# Substitutions in a minibinder against an Actinoplanes NIPSNAP family protein

The target was a NIPSNAP family protein from Actinoplanes.

Target sequence: MITCVVHYTIDPAQIPAFERFAHEWMRLVAAHGGIHHGYFLPAEGASDRAEALFSFDSLAAYEQYRTRFGVDPEFIAADRIRDESGCVLRYERTFMRPLLPPAA

Starting minibinder: SWRAVIGPRNEFRYHVLLMDGDVMKAEYGLIKDKEYTEEELRAIVEEAKEAFKNNFKPEHLENAEIIIQ

The two are predicted to dock like this:
Amino acid sequence: MITCVVHYTIDPAQIPAFERFAHEWMRLVAAHGGIHHGYFLPAEGASDRAEALFSFDSLAAYEQYRTRFGVDPEFIAADRIRDESGCVLRYERTFMRPLLPPAA
Amino acid sequence: SWRAVIGPRNEFRYHVLLMDGDVMKAEYGLIKDKEYTEEELRAIVEEAKEAFKNNFKPEHLENAEIIIQ
């Protein structure tokens, strides 16, 4: 299992749009073979940083999932929320080996 | 060999993909707010390398072949 870690620089004035973007991506990841661990929004500290973590069975599974981004209408619509609102100024995506607590 | 591939993510956004051979290791995405010159695109690749300086070995980032798509 591999975890995709996304560090976002967001526009604090556009957090409601970022939340709509995040809700769509949590749904899309789950619908396409991933496990979304959540979005983490500003509370204390920096007002313009957010985090998202989600996992796939392998990097190959993630790469196959990523092929939908430019062609699937739901993925295009989710990207449009981000890109038209300007809620995400920049993002950095890396891959990490997860060490997760046991399932309850 | 490592590569830094810069190109459009869509009509509103560019991205830099850091590749080790054919394996994607990282992605840096930003707003496309103008048409960028080749010099500006190379500067964006350096921004991406700086963003990931603590994630990868310095020699991998320094020796990455820059590919403009």

None of these binders was made or tested, and all structures and binding effects are computed predictions.

## Round 1: Y28K+F52Y

Y28K+F52Y was evaluated for its effect on binding, and the prediction was strongly unfavorable. In the starting design, the first template, Y28 on the binder's third strand lay against target E92, while F52 on its first helix touched target E92 and T94. The variant could not be placed reliably. Removing one ring and adding a hydroxyl to the other may have disturbed this shared patch.

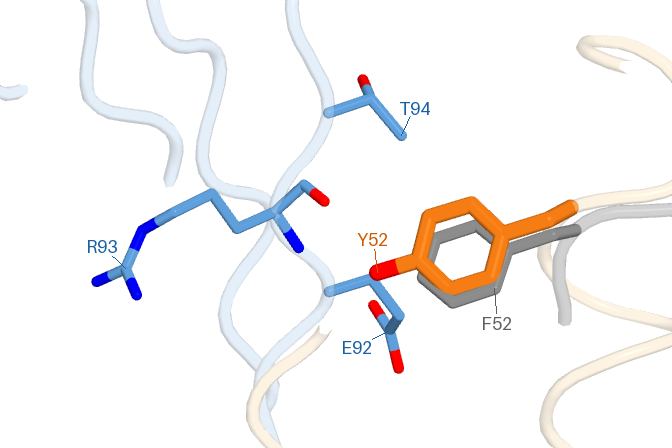
F52Y near target E92, R93 and T94, overlaid on the template's pose, with the old side chain gray, the new one orange and target residues blue. These views use one predicted model apiece and draw its polar contacts as dashes; the text follows the consensus of the predictions, so the two can differ.

## Round 2: N10R+D22Y

With N10R+D22Y, binding was expected to be much poorer. N10, on the binder's first strand, had hydrogen-bonded to target D83. Arginine instead reached the target's F69 backbone and formed a salt bridge with D79, close to the positive R82. Binder R9 lost its own contacts with F69 and D79, suggesting that the arginines competed. Loop residue D22 had grazed target E63, and tyrosine found no lasting partner.

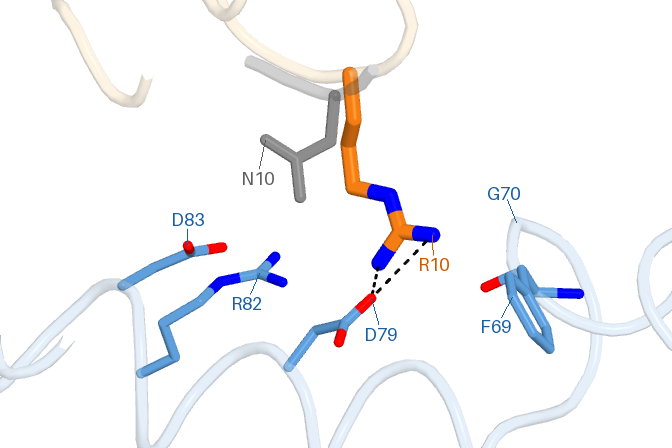
N10R with target F69, G70, D79, R82 and D83.

## Round 3: N55L

The binder with N55L was predicted to underperform the template badly. N55, on the first helix, had only brushed target T94, and the leucine variant had no dependable pose. So faint a contact did not explain the loss.

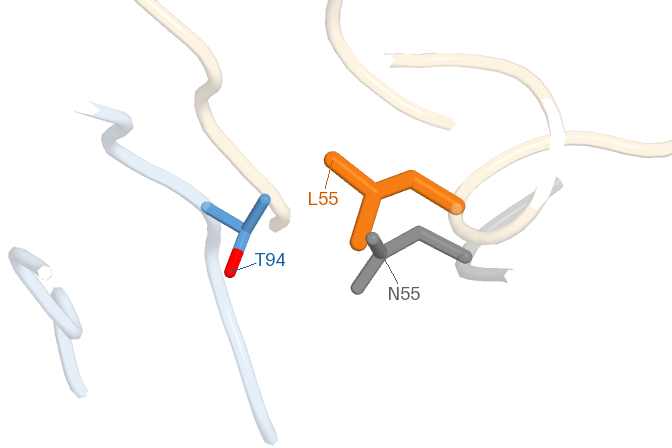
N55L near target T94, overlaid on the template's pose.

## Round 4: D22S+K25Q+I31R

For D22S+K25Q+I31R, the computed call was greatly weakened binding. Binder D22 and K25 had been marginal, but I31 on the third strand had rested on target L89. No convincing complex emerged. A charge beside that leucine was a plausible cost, though the substitutions were not separated.

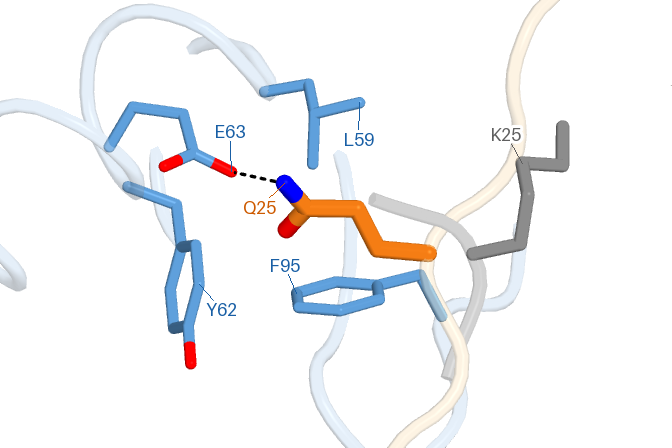
K25Q with target L59, Y62, E63 and F95.

## Round 5: V23E+E27A

Next came V23E+E27A, which gave a far looser predicted binder. E27, on the third strand, had formed salt bridges with target R66 and R93 and a hydrogen bond with Y91. Alanine kept the backbone pairing and packing with R93 but lost those polar side-chain links, the likeliest cause. Binder E23 settled against target L59, while M24 lost target F95.

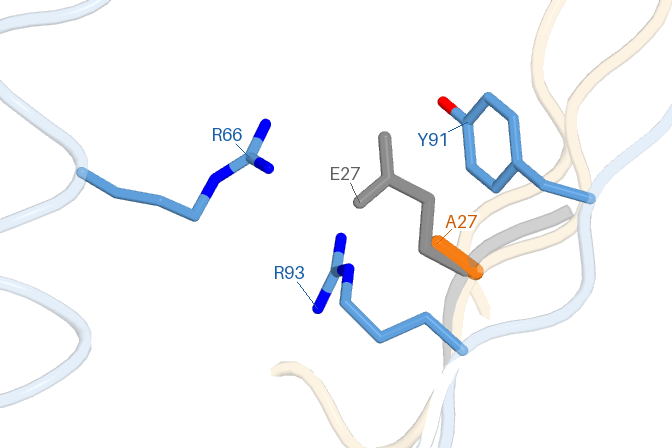
E27A with target R66, Y91 and R93.

## Round 6: Y28L

Y28L was assessed, and its predicted effect on binding was very unfavorable. The binder's tyrosine had lain against target E92, and with leucine the pose became uncertain. Because this substitution came alone, it suggested that hydrophobicity could not stand in for tyrosine's flat ring and hydroxyl.

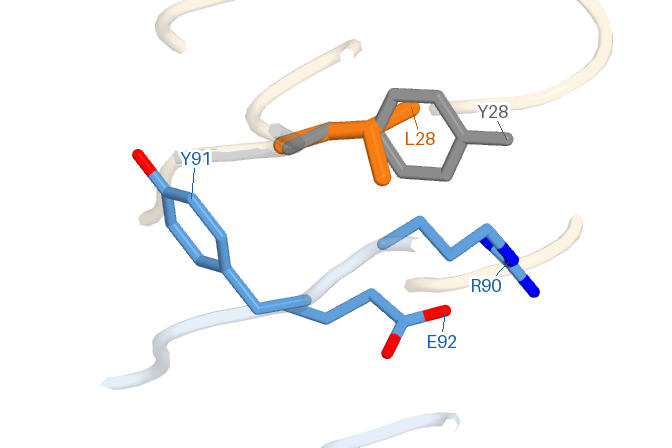
Y28L with target R90, Y91 and E92.

## Round 7: E27F

If E27F was made, the model expected much poorer binding. No reliable pose was found. Phenylalanine could neither balance the charges of target R66 and R93 nor hydrogen-bond to Y91, which pointed to a need for the binder's carboxylate here.

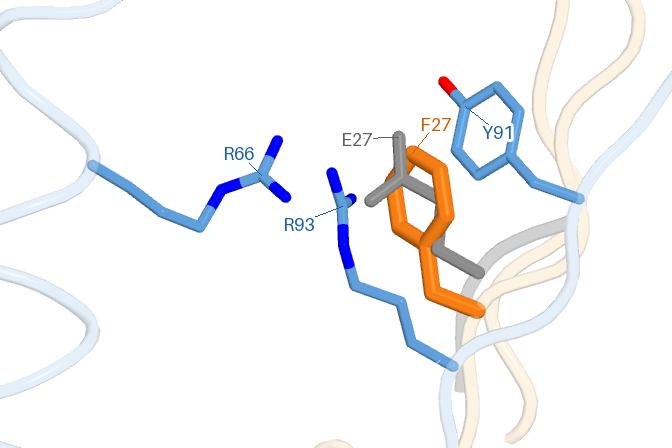
E27F with target R66, Y91 and R93.

## Round 8: K25N+Y28W

The binder with K25N+Y28W fell far behind the template in predicted binding. Position 25 stayed peripheral. Tryptophan kept the contact with target E92 and added R90, while binder N55 and F56 came to rest on target T94. These gains did not account for the result, but they showed that more contact need not improve a prediction.

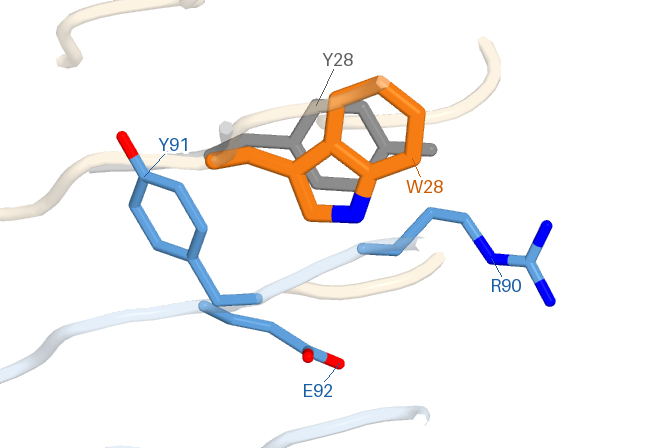
Y28W with target R90, Y91 and E92.

## Round 9: Y28Q+F52L

The prediction for Y28Q+F52L was sharply weakened binding. Both binder rings around target E92 were removed, and the variant could not be positioned with confidence. Since changing Y28 alone had already been costly, the share due to F52L was unclear.

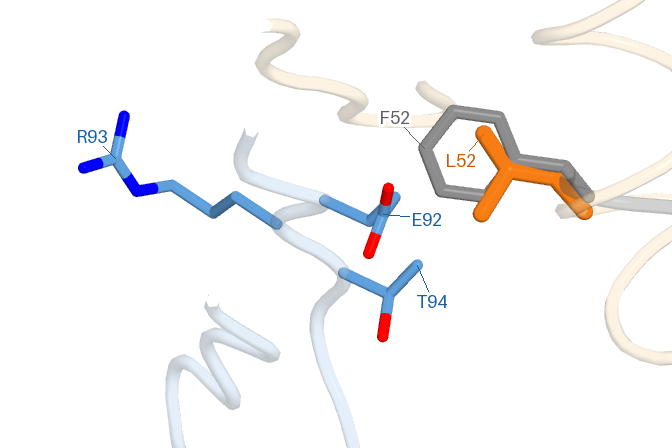
F52L near target E92, R93 and T94, overlaid on the template's pose.

## Round 10: R9Y

The substitution here was R9Y, and the result was a tighter predicted binder. R9, on the first strand, had touched target F69 and formed a salt bridge with D79, but sat near the positive R66 and R82. Tyrosine packed against F69 and D79 and hydrogen-bonded to D79. It probably helped by keeping both partners while removing the repulsion. Binder M24 lost target Y62, but this design became the template.

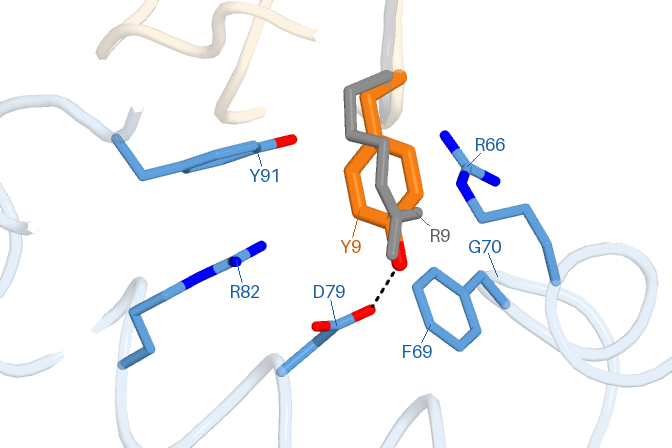
R9Y with target R66, F69, G70, D79, R82 and Y91.

## Round 11: N10H+R13Q+E27F

N10H+R13Q+E27F was evaluated, and the computed verdict was strongly unfavorable. Binder N10 had hydrogen-bonded to target D83, and R13 on the second strand had formed a salt bridge with it. The variant had no trustworthy pose. E27F had done as badly alone, so little could be learned about its companions.

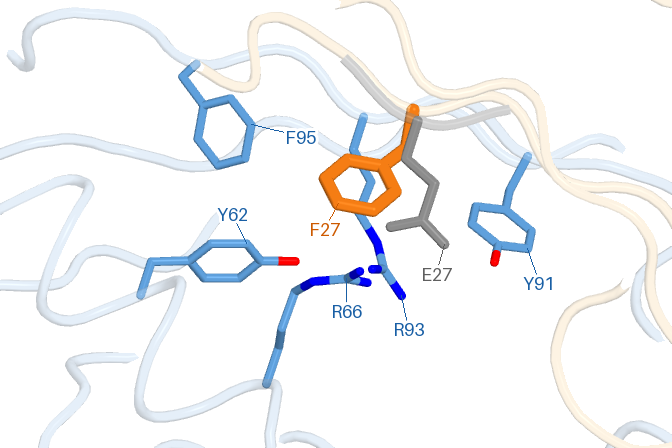
E27F with target Y62, R66, Y91, R93 and F95.

## Round 12: I31P+H60D

With I31P+H60D in place, binding was expected to be better. Binder I31 had both packed against target L89 and shared a backbone hydrogen bond with it. Proline, which has no backbone NH, kept only the packing. Position 60, on the second helix, had no persistent target contact before or after. Elsewhere, binder R13 gained packing on target D83, and H15 lost its hydrogen bond to target R66.

Proline may have stiffened the strand, or aspartate may have changed the charge balance, but the contacts did not settle it. Both were carried forward.

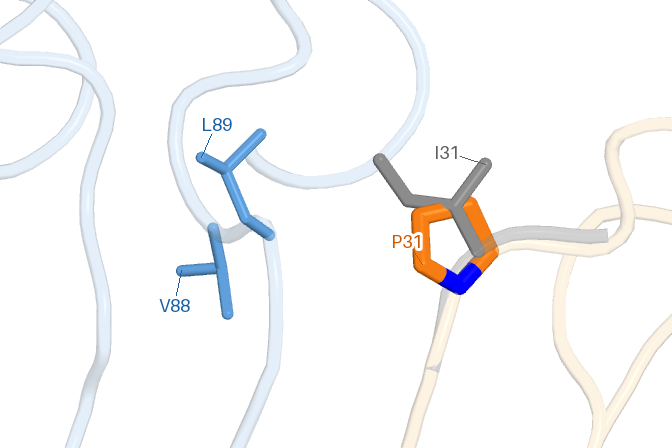
I31P with target V88 and L89.

## Round 13: R13E+L17F+E27L

The binder with R13E+L17F+E27L was predicted to trail the template by a wide margin. Reversing the charge at position 13 traded a salt bridge with target D83 for one with R82, leaving the glutamate near the negative D83. Binder F17 leaned on target R66, which M24 no longer packed against. L27, like alanine earlier, held only target R93, so the missing salt bridges were again a likely cost.

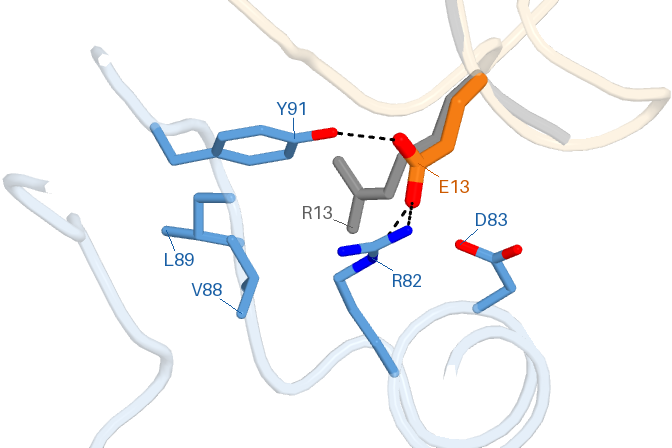
R13E with target R82, D83, V88, L89 and Y91.

## Round 14: R13M

For R13M, the call was essentially unchanged predicted binding. Arginine had formed a salt bridge with target D83 and hydrogen-bonded to the V88 backbone, at the price of lying beside R82. Methionine gave up those bonds and packed against target R82 and Y91. Packing and relief from repulsion apparently offset the loss, and the template stayed as it was.

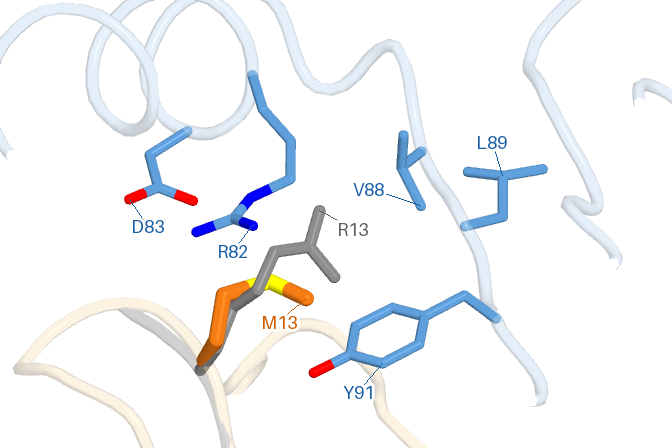
R13M with target R82, D83, V88, L89 and Y91.

## Round 15: L17K+K25R+F56E

This round examined L17K+K25R+F56E, a much looser binder by prediction. Lysine at 17, on the second strand, put a positive charge beside target R66, a possible source of repulsion. Binder R25 hardly reached the target, and E56 made no stable contact. Binder M24 also lost its packing on target R66, and E27 its hydrogen bond to target Y91.

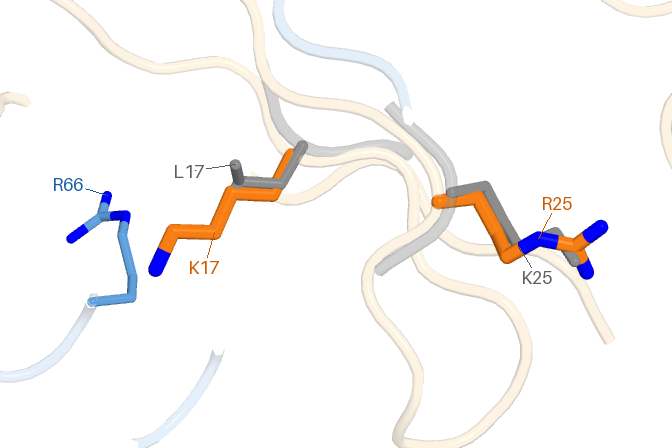
K25R and L17K with target R66.

## Round 16: M24I+K25R

M24I+K25R was assessed for binding, and the prediction was unfavorable. M24, on the third strand, had spanned target R66 and F95. The shorter, branched isoleucine kept only R66, while R25 remained marginal. Lost reach may explain the decline, though neither substitution was tried alone.

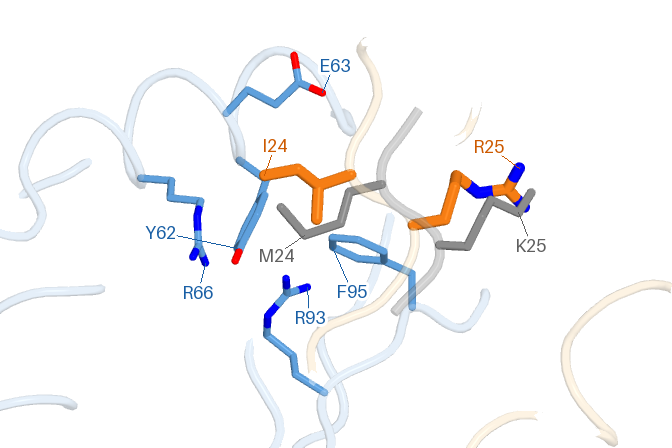
M24I and K25R with target Y62, E63, R66, R93 and F95.

## Round 17: R13I+K25R

If R13I+K25R was introduced, binding was expected to be far poorer. No credible pose remained. Isoleucine lacked arginine's bonds to target D83 and V88, and perhaps methionine's reach toward Y91. K25R could also have contributed, since every variant carrying it fared worse.

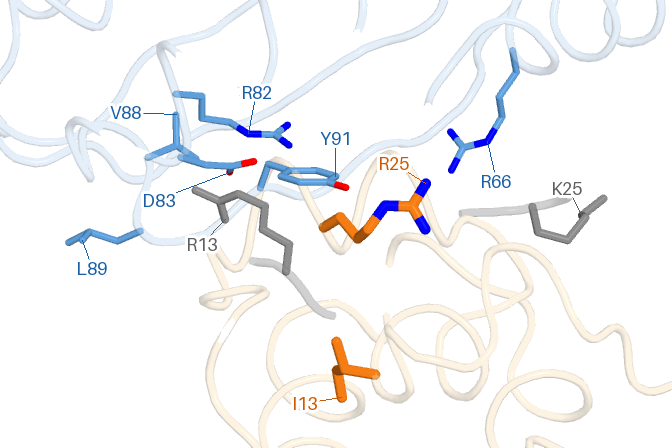
R13I and K25R near target R66, R82, D83, V88, L89 and Y91, overlaid on the template's pose.

## Round 18: R13K+Y28L

The binder with R13K+Y28L was computed to underperform the template severely. Lysine preserved the charge at position 13, but leucine removed a ring that by then lay on target R90 and E92. The pose was unresolved, as with Y28L alone, so lysine could not be judged.

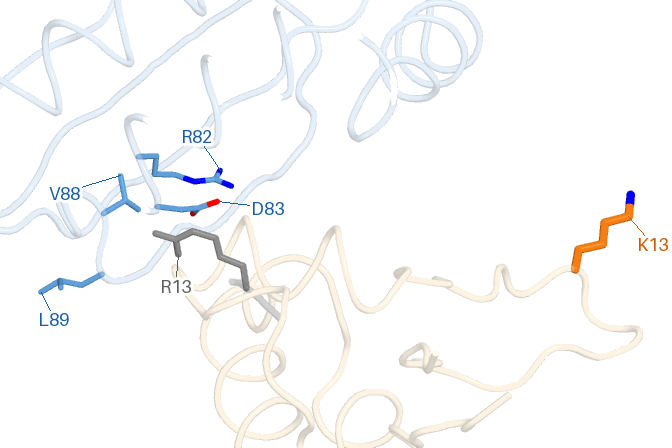
R13K near target R82, D83, V88 and L89, overlaid on the template's pose.

## Round 19: R13M+L30V+N54D

For R13M+L30V+N54D, the computed call was improved binding. Binder M13 again packed against target R82 and Y91, and H15 regained its hydrogen bond to target R66. V30, on the third strand, only skimmed target L89 and R90, as leucine had. Position 54, on the first helix, stayed without a lasting contact.

R13M alone had been neutral, so the gain presumably involved the other substitutions or the combination, in a way the contacts left unclear. All three were kept.

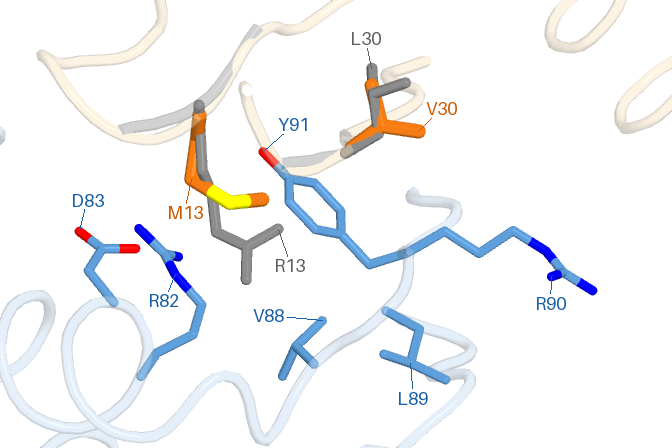
R13M and L30V with target R82, D83, V88, L89, R90 and Y91.

## The resulting design

The best design carried R9Y+R13M+L30V+I31P+N54D+H60D. It was predicted to bind far better than the start, with a confidently modelled interface.

Final sequence: SWRAVIGPYNEFMYHVLLMDGDVMKAEYGVPKDKEYTEEELRAIVEEAKEAFKDNFKPEDLENAEIIIQ

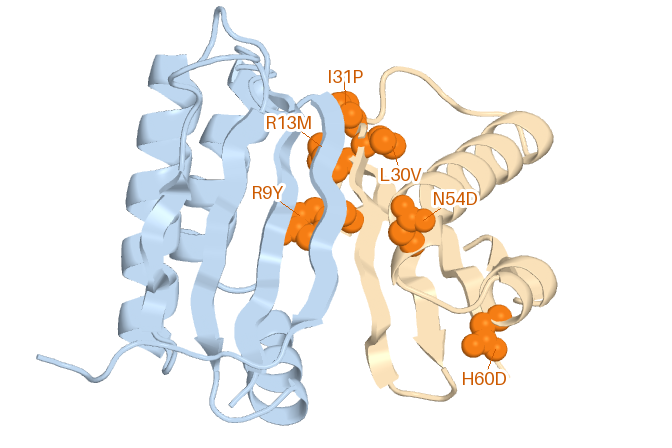
The final complex, with the target pale blue, the binder pale orange and side chains that differ from the start as orange spheres.

## What this target wants from a binder

The predictions favored a binder strand paired with the target's, through backbone hydrogen bonds from E27 to target R93 and from G29 to target Y91. Along that strand they favored glutamate at 27 for target R66, R93 and Y91, and tyrosine at 28 over target R90 and E92. Every variant altering either residue fared far worse. With less direct evidence, they supported a long methionine at 24 reaching target F95, phenylalanine at 52 on target E92 and T94, and a nonpolar residue such as proline at 31 against target L89.

Toward the target's helices, the predictions preferred a neutral, hydrogen-bonding tyrosine at 9 for target F69 and D79, and accepted arginine or methionine at 13. The best design also kept N10 and F12 against target D83, and H15 bonded to target R66.

The predictions argued against stripping the charge from 27, replacing tyrosine 28 or putting leucine at 55, and, more tentatively, against adding positive charge near target R66 and R82.